The target is a DNA-binding response regulator from a Bacillota bacterium, possibly a single domain of it: MRALIVYSKQGNVEQLAKGLSEVLKKGNCQVQLLEADANGAGPISGAPYDLVIMGSPTLGFFGGKIAEDLTAVSSRLTRLEGKAAAAFVTPRLFGTAKSLKAVMALLEKQGAMVQDFAALQGQADVEQFGRRLLKLLGR

The starting design is an 82-residue minibinder: NLTPNDKLYLALAAERIKKYKKKGGKEGARQLALQLVVQNSGDAPLVVAEILNILYEQEGFSEAEVENVAKEALEKYRKIMQ

Structure prediction before any mutation:
Amino acid sequence: MRALIVYSKQGNVEQLAKGLSEVLKKGNCQVQLLEADANGAGPISGAPYDLVIMGSPTLGFFGGKIAEDLTAVSSRLTRLEGKAAAAFVTPRLFGTAKSLKAVMALLEKQGAMVQDFAALQGQADVEQFGRRLLKLLGR
Amino acid sequence: NLTPNDKLYLALAAERIKKYKKKGGKEGARQLALQLVVQNSGDAPLVVAEILNILYEQEGFSEAEVENVAKEALEKYRKIMQ
Repeated sequence: MRALIVYSKQGNVEQLAKGLSEVLKKGNCQVQLLEADANGAGPISGAPYDLVIMGSPTLGFFGGKIAEDLTAVSSRLTRLEGKAAAAFVTPRLFGTAKSLKAVMALLEKQGAMVQDFAALQGQADVEQFGRRLLKLLGR
Repeated sequence: NLTPNDKLYLALAAERIKKYKKKGGKEGARQLALQLVVQNSGDAPLVVAEILNILYEQEGFSEAEVENVAKEALEKYRKIMQ
């Protein structure tokens, strides 16, 4: 089982993505981390992966916005039709649900089947989300 | 014991189940709910109960239909945990 985690450079998302990678690796998944690069070019194939995960901070004074580096990299993702996918954000006081839906929409625009989603604040949230994703992957 | 994070998750789960029902009827809603129940099995019994309640209270599933989802989810969970 192989997972791809695409995460924004912004906020503390990298730390959460790395923590999630470690949970999945302990469950015997291979994990590829991919930091979003707004200036990157060329397709990123989803075909090798059983699960594609995207993560952004929740941005904006009232929340509800996601990082533009993640939006940019999402347009380079290919071969996601019918692919199992999941989304996460870091929470804010307001707009966490709206930002999470925005990450899910990026995946859905590429044809992925979003089957899990979470707001991740600390390691406990990461572990809970990872355990759900392992069950999604049959682990 | 539902945390604020659980309530957020359940609110989004309810929206997704309704969306799947619009696209694929009760079977679409059933398949998504089944997967969500399996994912939360063992760790979050209150979340599992609330997902099943979404089917019953919001999406027009009968008690027998919800029981069948729960039974199938338990079977899938047991195979994963072997």

The binder's first helix lies along a partly nonpolar patch of the target formed by A97, L100, M104 and F117, with K101 and E108 alongside. Its second helix, the following loop and its fourth helix meet the target's D116 and its basic C-terminal stretch, from R131 to R139. All structures here are computed, and each change in binding reflects a model's assessment of the predicted interface, not a measurement.

The first trial combines L12K and E15N in the binder's first helix. L12 packs against the target's L100, K101 and F117, and E15 forms a salt bridge with K101. The variant ranks far lower, with no reliable pose. A charge in a nonpolar patch beside K101 is a plausible cause, though the two mutations cannot be separated.

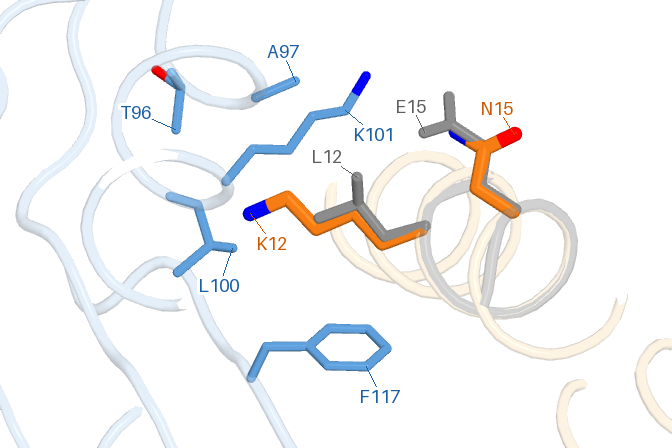
L12K and E15N, overlaid on the earlier pose near L100, K101 and F117, with old side chains gray, new ones orange and target residues blue. Each close-up shows one of several predicted models, with close polar atoms joined by dashes; the text follows the consensus of the predictions, so the two can differ.

Trial 2, L8Q, replaces a leucine resting on the target's T96 and A97. Predicted affinity increases, making this the best design so far. Q8 only grazes those residues, while binder Y9 gains a hydrogen bond to target D116 and binder N5 loses its bonds to A119 and D125. The benefit may come from a small shift in seating.

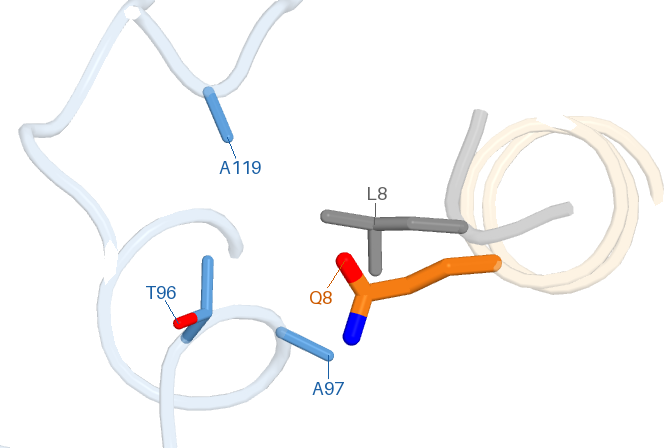
L8Q beside the target's T96, A97 and A119.

Trial 3 makes Y77F and I80M in the fourth helix, where both original residues lean on the target's K135 and I80 also reaches G138 and R139. The modelled interaction gets much weaker. F77 hardly meets K135 and M80 loses R139, so looser packing at either position could be responsible.

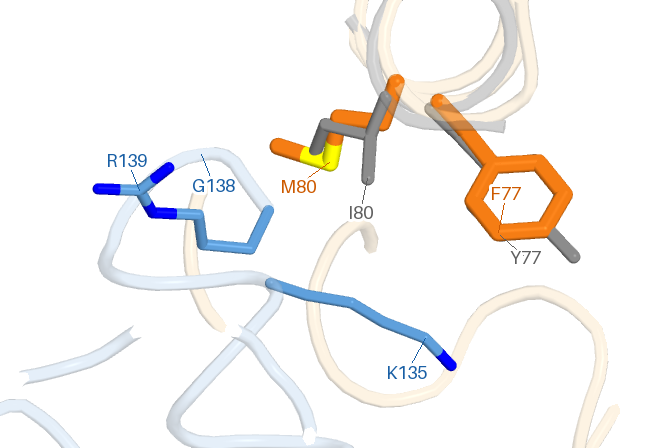
Y77F and I80M near the target's K135, G138 and R139.

In trial 4, N40Y alters a second-helix residue that just brushes the target's R132. The design ranks far lower. No dependable pose emerges, perhaps because tyrosine is too large for this spot.

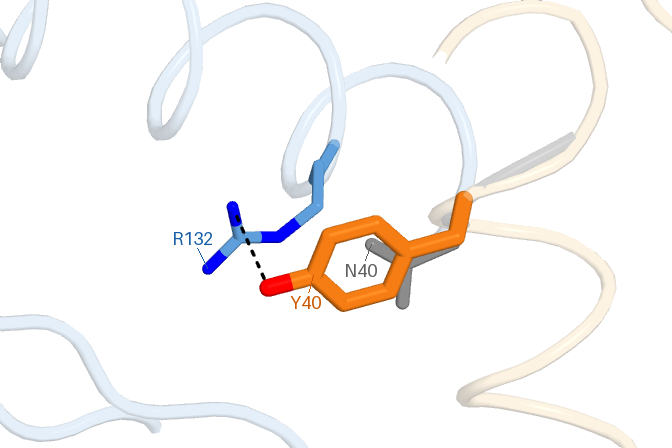
N40Y next to the target's R132.

Trial 5 is D43F, at a loop aspartate that forms salt bridges with the target's R131 and K135. Predicted affinity decreases sharply, and the model cannot place the binder with confidence. Phenylalanine offers these basic side chains no countercharge, which probably explains the loss.

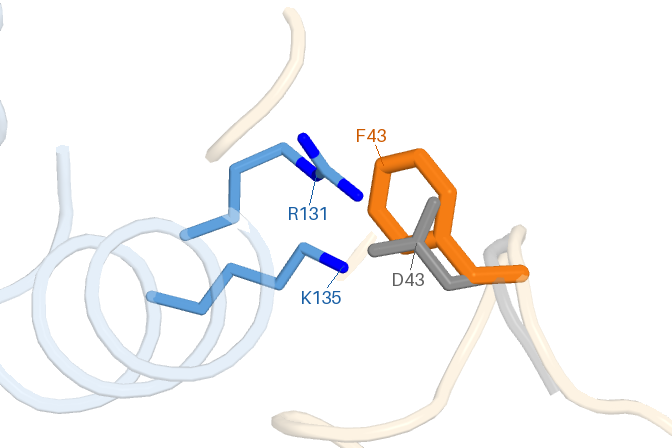
D43F, overlaid on the earlier pose, with the target's R131 and K135.

Trial 6, Q39N, shortens a second-helix glutamine that hydrogen-bonds to the target's D116, the Q115 backbone and, through its own backbone, K135, while packing against D116, R132 and L136. The modelled interaction gets much stronger, and the mutation is kept. N39 retains the bonds to Q115 and D116 and adds one to the L136 backbone. Binder L36 now meets D116 and L12 reaches M104, suggesting that the shorter amide lets the helices settle closer.

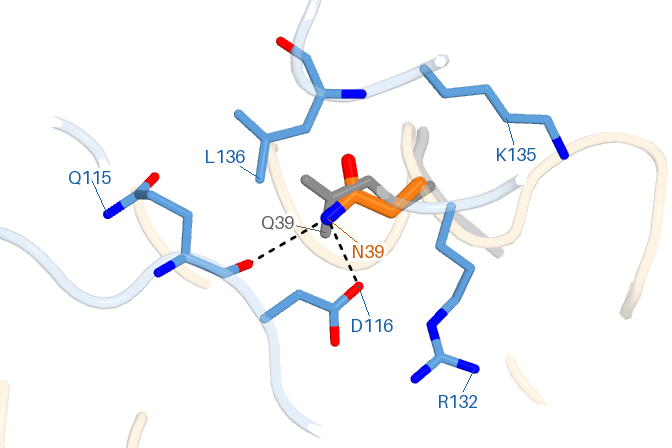
Q39N among the target's Q115, D116, R132, K135 and L136.

Trial 7 pairs L12I with K22E. L12 lies against the target's L100, K101, M104 and F117, whereas K22 has no lasting contact. The ranking is about the same, and neither is adopted. I12 keeps F117 and trades the other partners for A97, apparently a workable fit, while E22 also stays clear of the target.

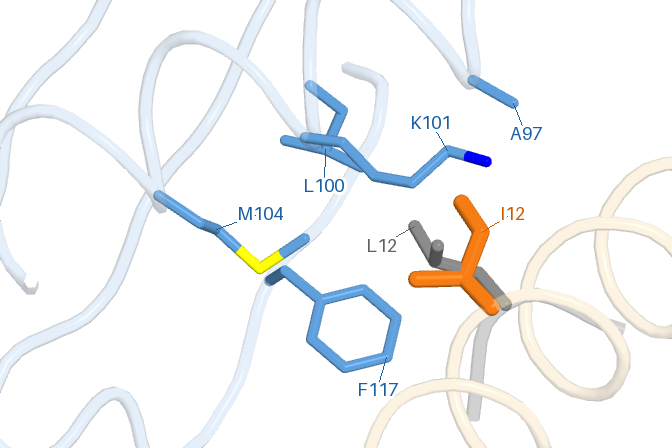
L12I with the target's A97, L100, K101, M104 and F117.

In trial 8, K19E and Y77Q change a lysine paired with the target's E108 and the tyrosine on its K135. Predicted affinity decreases steeply. Neither new residue holds a contact. E19 may be repelled by E108, and Q77 lacks a ring to lay against the lysine, but their shares of the loss are unknown.

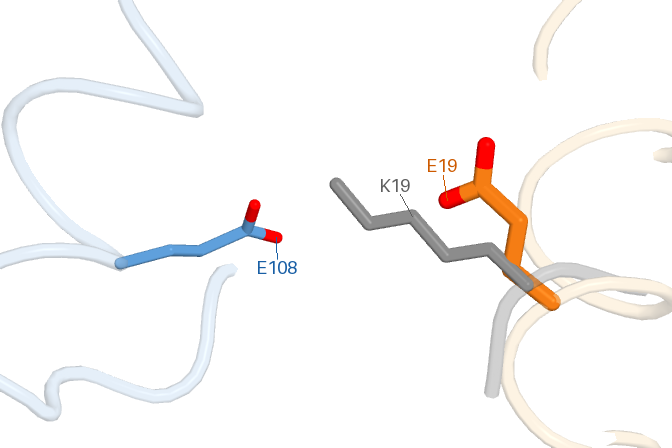
K19E and the target's E108.

Trial 9, Q35K, concerns a second-helix glutamine packed against the target's Q115 and L136. This variant ranks far lower. K35 keeps Q115 but leaves L136, and its positive charge may sit poorly so near the target's basic C-terminal stretch.

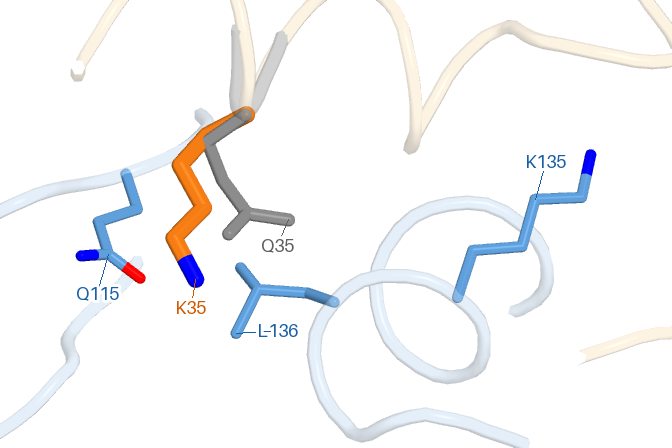
Q35K near the target's Q115, K135 and L136.

Trial 10 returns to L12I, at the leucine on the target's nonpolar patch, now with Y56R at a third-helix position that has no stable contact. Predicted affinity increases, and both mutations are carried forward. I12 again packs on A97 and F117, and R56 stays off the target. The contrast with trial 7 hints at a role for R56, or a cost of K22E, but the contacts do not explain the gain.

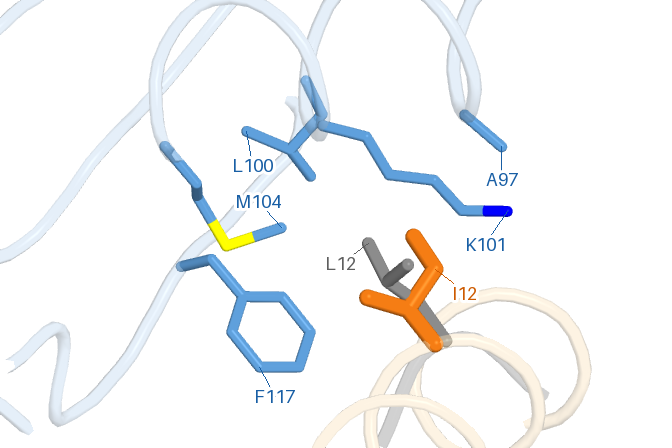
L12I beside the target's A97, L100, K101, M104 and F117.

In trial 11, L32I changes a second-helix residue that skims the target's V114 and Q115. The modelled interaction is essentially unchanged, so L32 stays. Isoleucine touches them just as lightly, as might be expected at the rim of an interface.

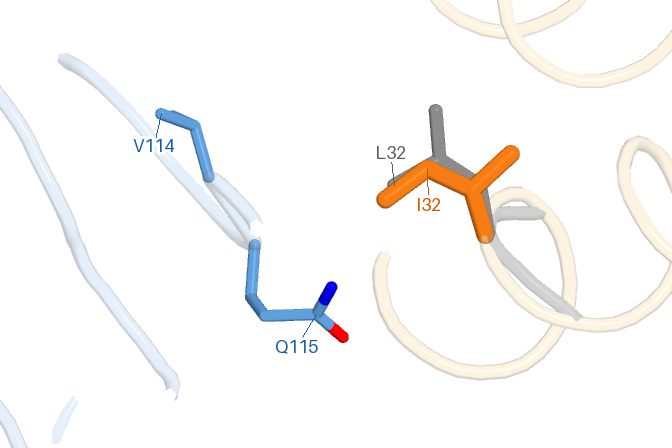
L32I near the target's V114 and Q115.

Trial 12, E15F, replaces the glutamate paired with the target's K101. The design ranks about level and is not retained. F15 packs against K101, and binder R16 gains contact with V114, so packing may make up for the lost salt bridge.

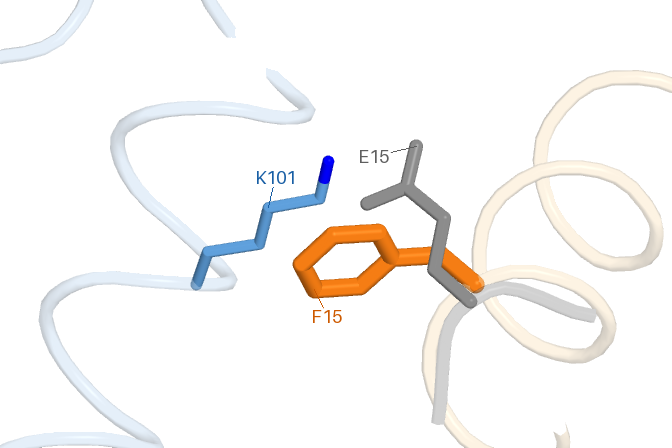
E15F beside the target's K101.

Trial 13 combines Y20F and N39K. Y20 hydrogen-bonds to the target's V114 backbone, and N39 bonds to Q115, D116, K135 and L136. The modelled interaction gets much weaker, leaving no trustworthy pose. F20 lacks the bonding hydroxyl, and K39 brings length and positive charge near R132 and K135; either could be to blame.

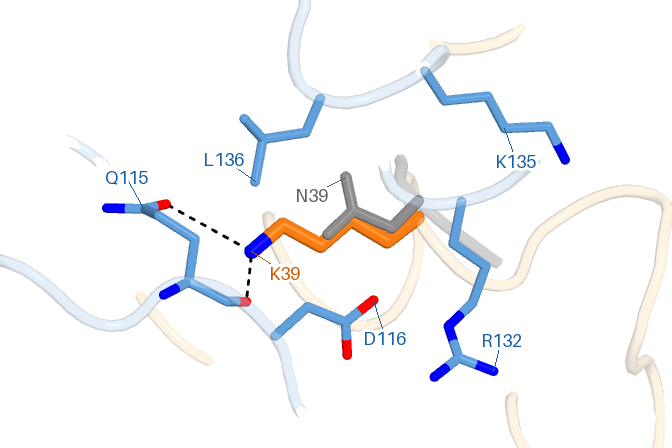
N39K with the target's Q115, D116, R132, K135 and L136.

Trial 14, L36A, trims a second-helix leucine that rests on the target's D116. Predicted affinity decreases. A36 loses that contact, binder Y9 lets go of D116 and R132, and R16 takes over the bond to the V114 backbone from Y20. The leucine's bulk seems to support the surrounding contacts.

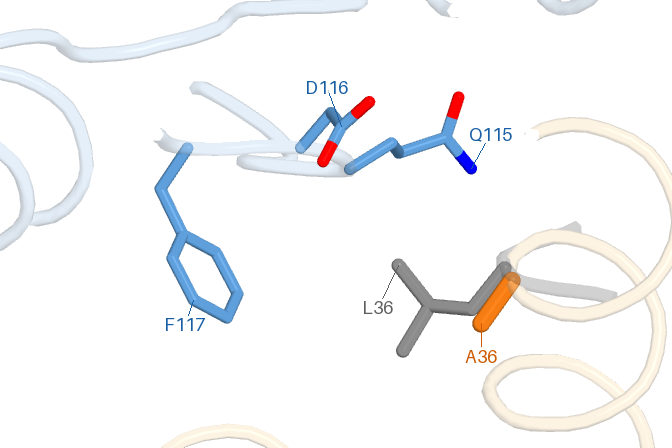
L36A near the target's Q115, D116 and F117.

Trial 15 applies K19F and N39Y to the binder's partner for target E108 and its asparagine between D116 and L136. The result ranks far lower. F19 makes no lasting contact. Y39 packs broadly but loses the hydrogen bonds to D116 and L136, and binder L36 comes off D116. Crowding, the missing salt bridge or both may account for the decline.

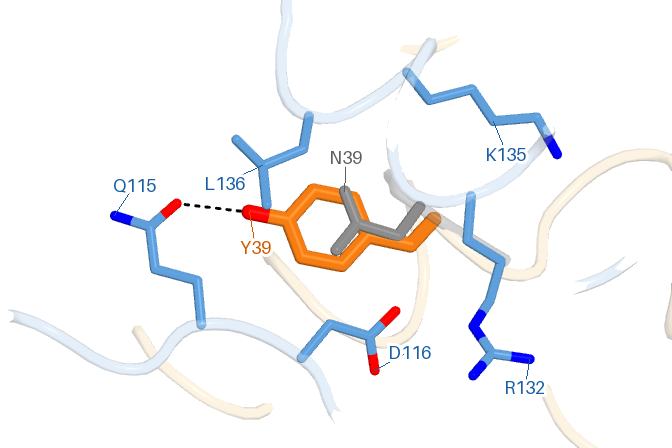
N39Y among the target's Q115, D116, R132, K135 and L136.

In trial 16, D43E lengthens the acid that engages the target's R131 and K135. Predicted affinity holds roughly steady, and D43 remains. E43 keeps the salt bridges, although the binder's backbone bonds from N39 and S41 to K135 disappear. Read alongside D43F, this suggests that charge matters more here than exact length.

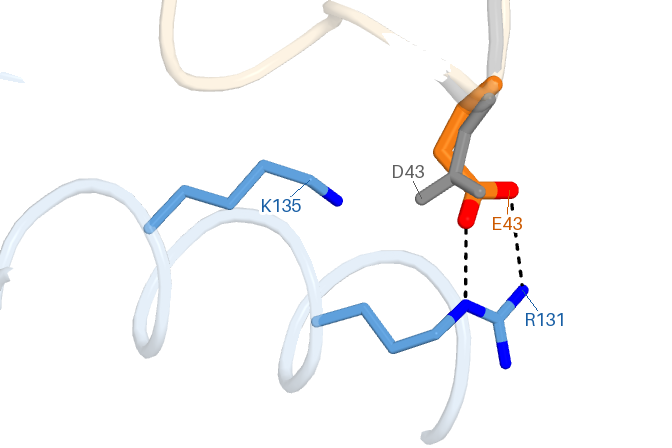
D43E with the target's R131 and K135.

Trial 17 is N40H, at an asparagine lightly touching the target's R132 and K135. The ranking hardly moves, and the mutation is set aside. H40 packs on R132 while binder N39 loses L136, possibly an even trade. Histidine's smaller ring appears to be accommodated where tyrosine, in an earlier design, was not.

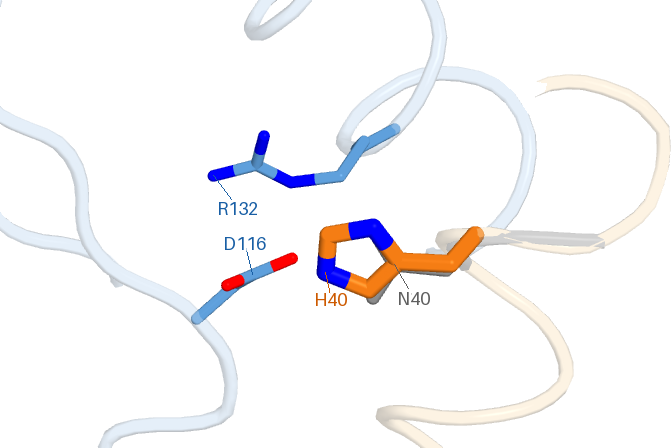
N40H near the target's D116 and R132.

Trial 18, V38I, enlarges a second-helix valine in marginal contact with the target's K135. The modelled interaction stays much the same, so V38 is kept. The contact remains faint, and the extra carbon seems to find nothing to fill.

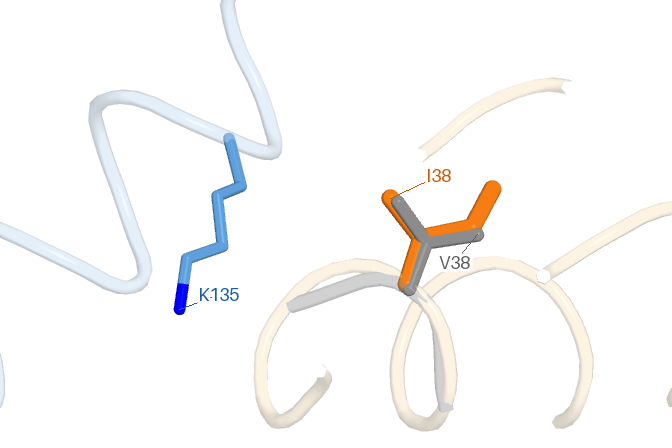
V38I beside the target's K135.

Trial 19 makes Q8E and E15Q, where Q8 grazes the target's T96, A97 and A119 and E15 pairs with K101. Predicted affinity is about unchanged, and neither is taken up. E8 packs on T96 and Q15 hydrogen-bonds to K101, again suggesting that this salt bridge is replaceable.

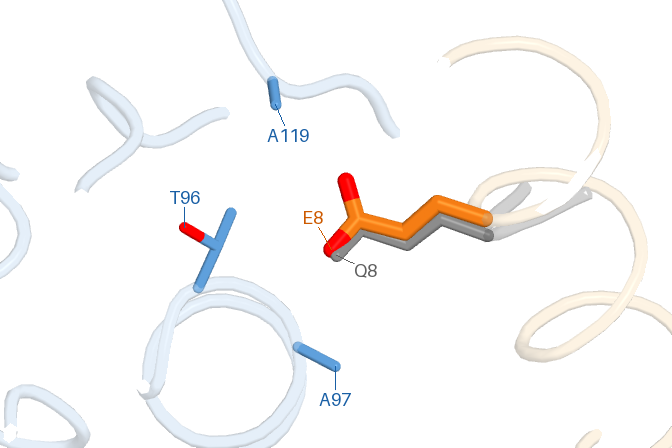
Q8E near the target's T96, A97 and A119.

The best design overall comes from trial 10 and carries L8Q, L12I, Q39N and Y56R. It ranks far higher than the start, with a confidently predicted interface. Its sequence is: NLTPNDKQYLAIAAERIKKYKKKGGKEGARQLALQLVVNNSGDAPLVVAEILNILREQEGFSEAEVENVAKEALEKYRKIMQ

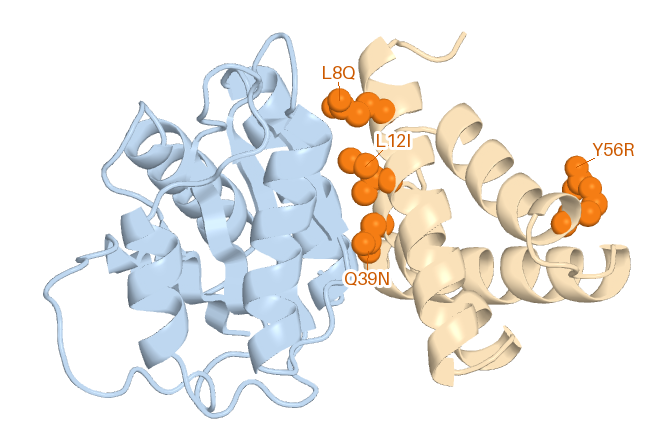
The final complex, with the target pale blue, the binder pale orange and side chains that differ from the start as orange spheres.

Against this target, the predictions favor a compact amide at binder position 39, bonding to D116 and the neighbouring target backbone, flanked by a neutral glutamine at 35 and a leucine at 36. They favor an acid at 43 for the target's R131 and K135, leucine or isoleucine at 12 against F117, and glutamine over leucine at 8. Binder Y9 and R16 also pack on F117 but were never varied. K19 opposite target E108, Y20 at the V114 backbone, and Y77 and I80 along the target's C-terminal stretch appear worth keeping, though they were changed only in paired mutations. Positions 15, 32 and 38 accept some substitution without predicted gain.

The predictions disfavor lysine at 35, alanine at 36, tyrosine at 40 and phenylalanine at 43. Less certainly, they also argue against a charge at 12 and a long or bulky side chain at 39.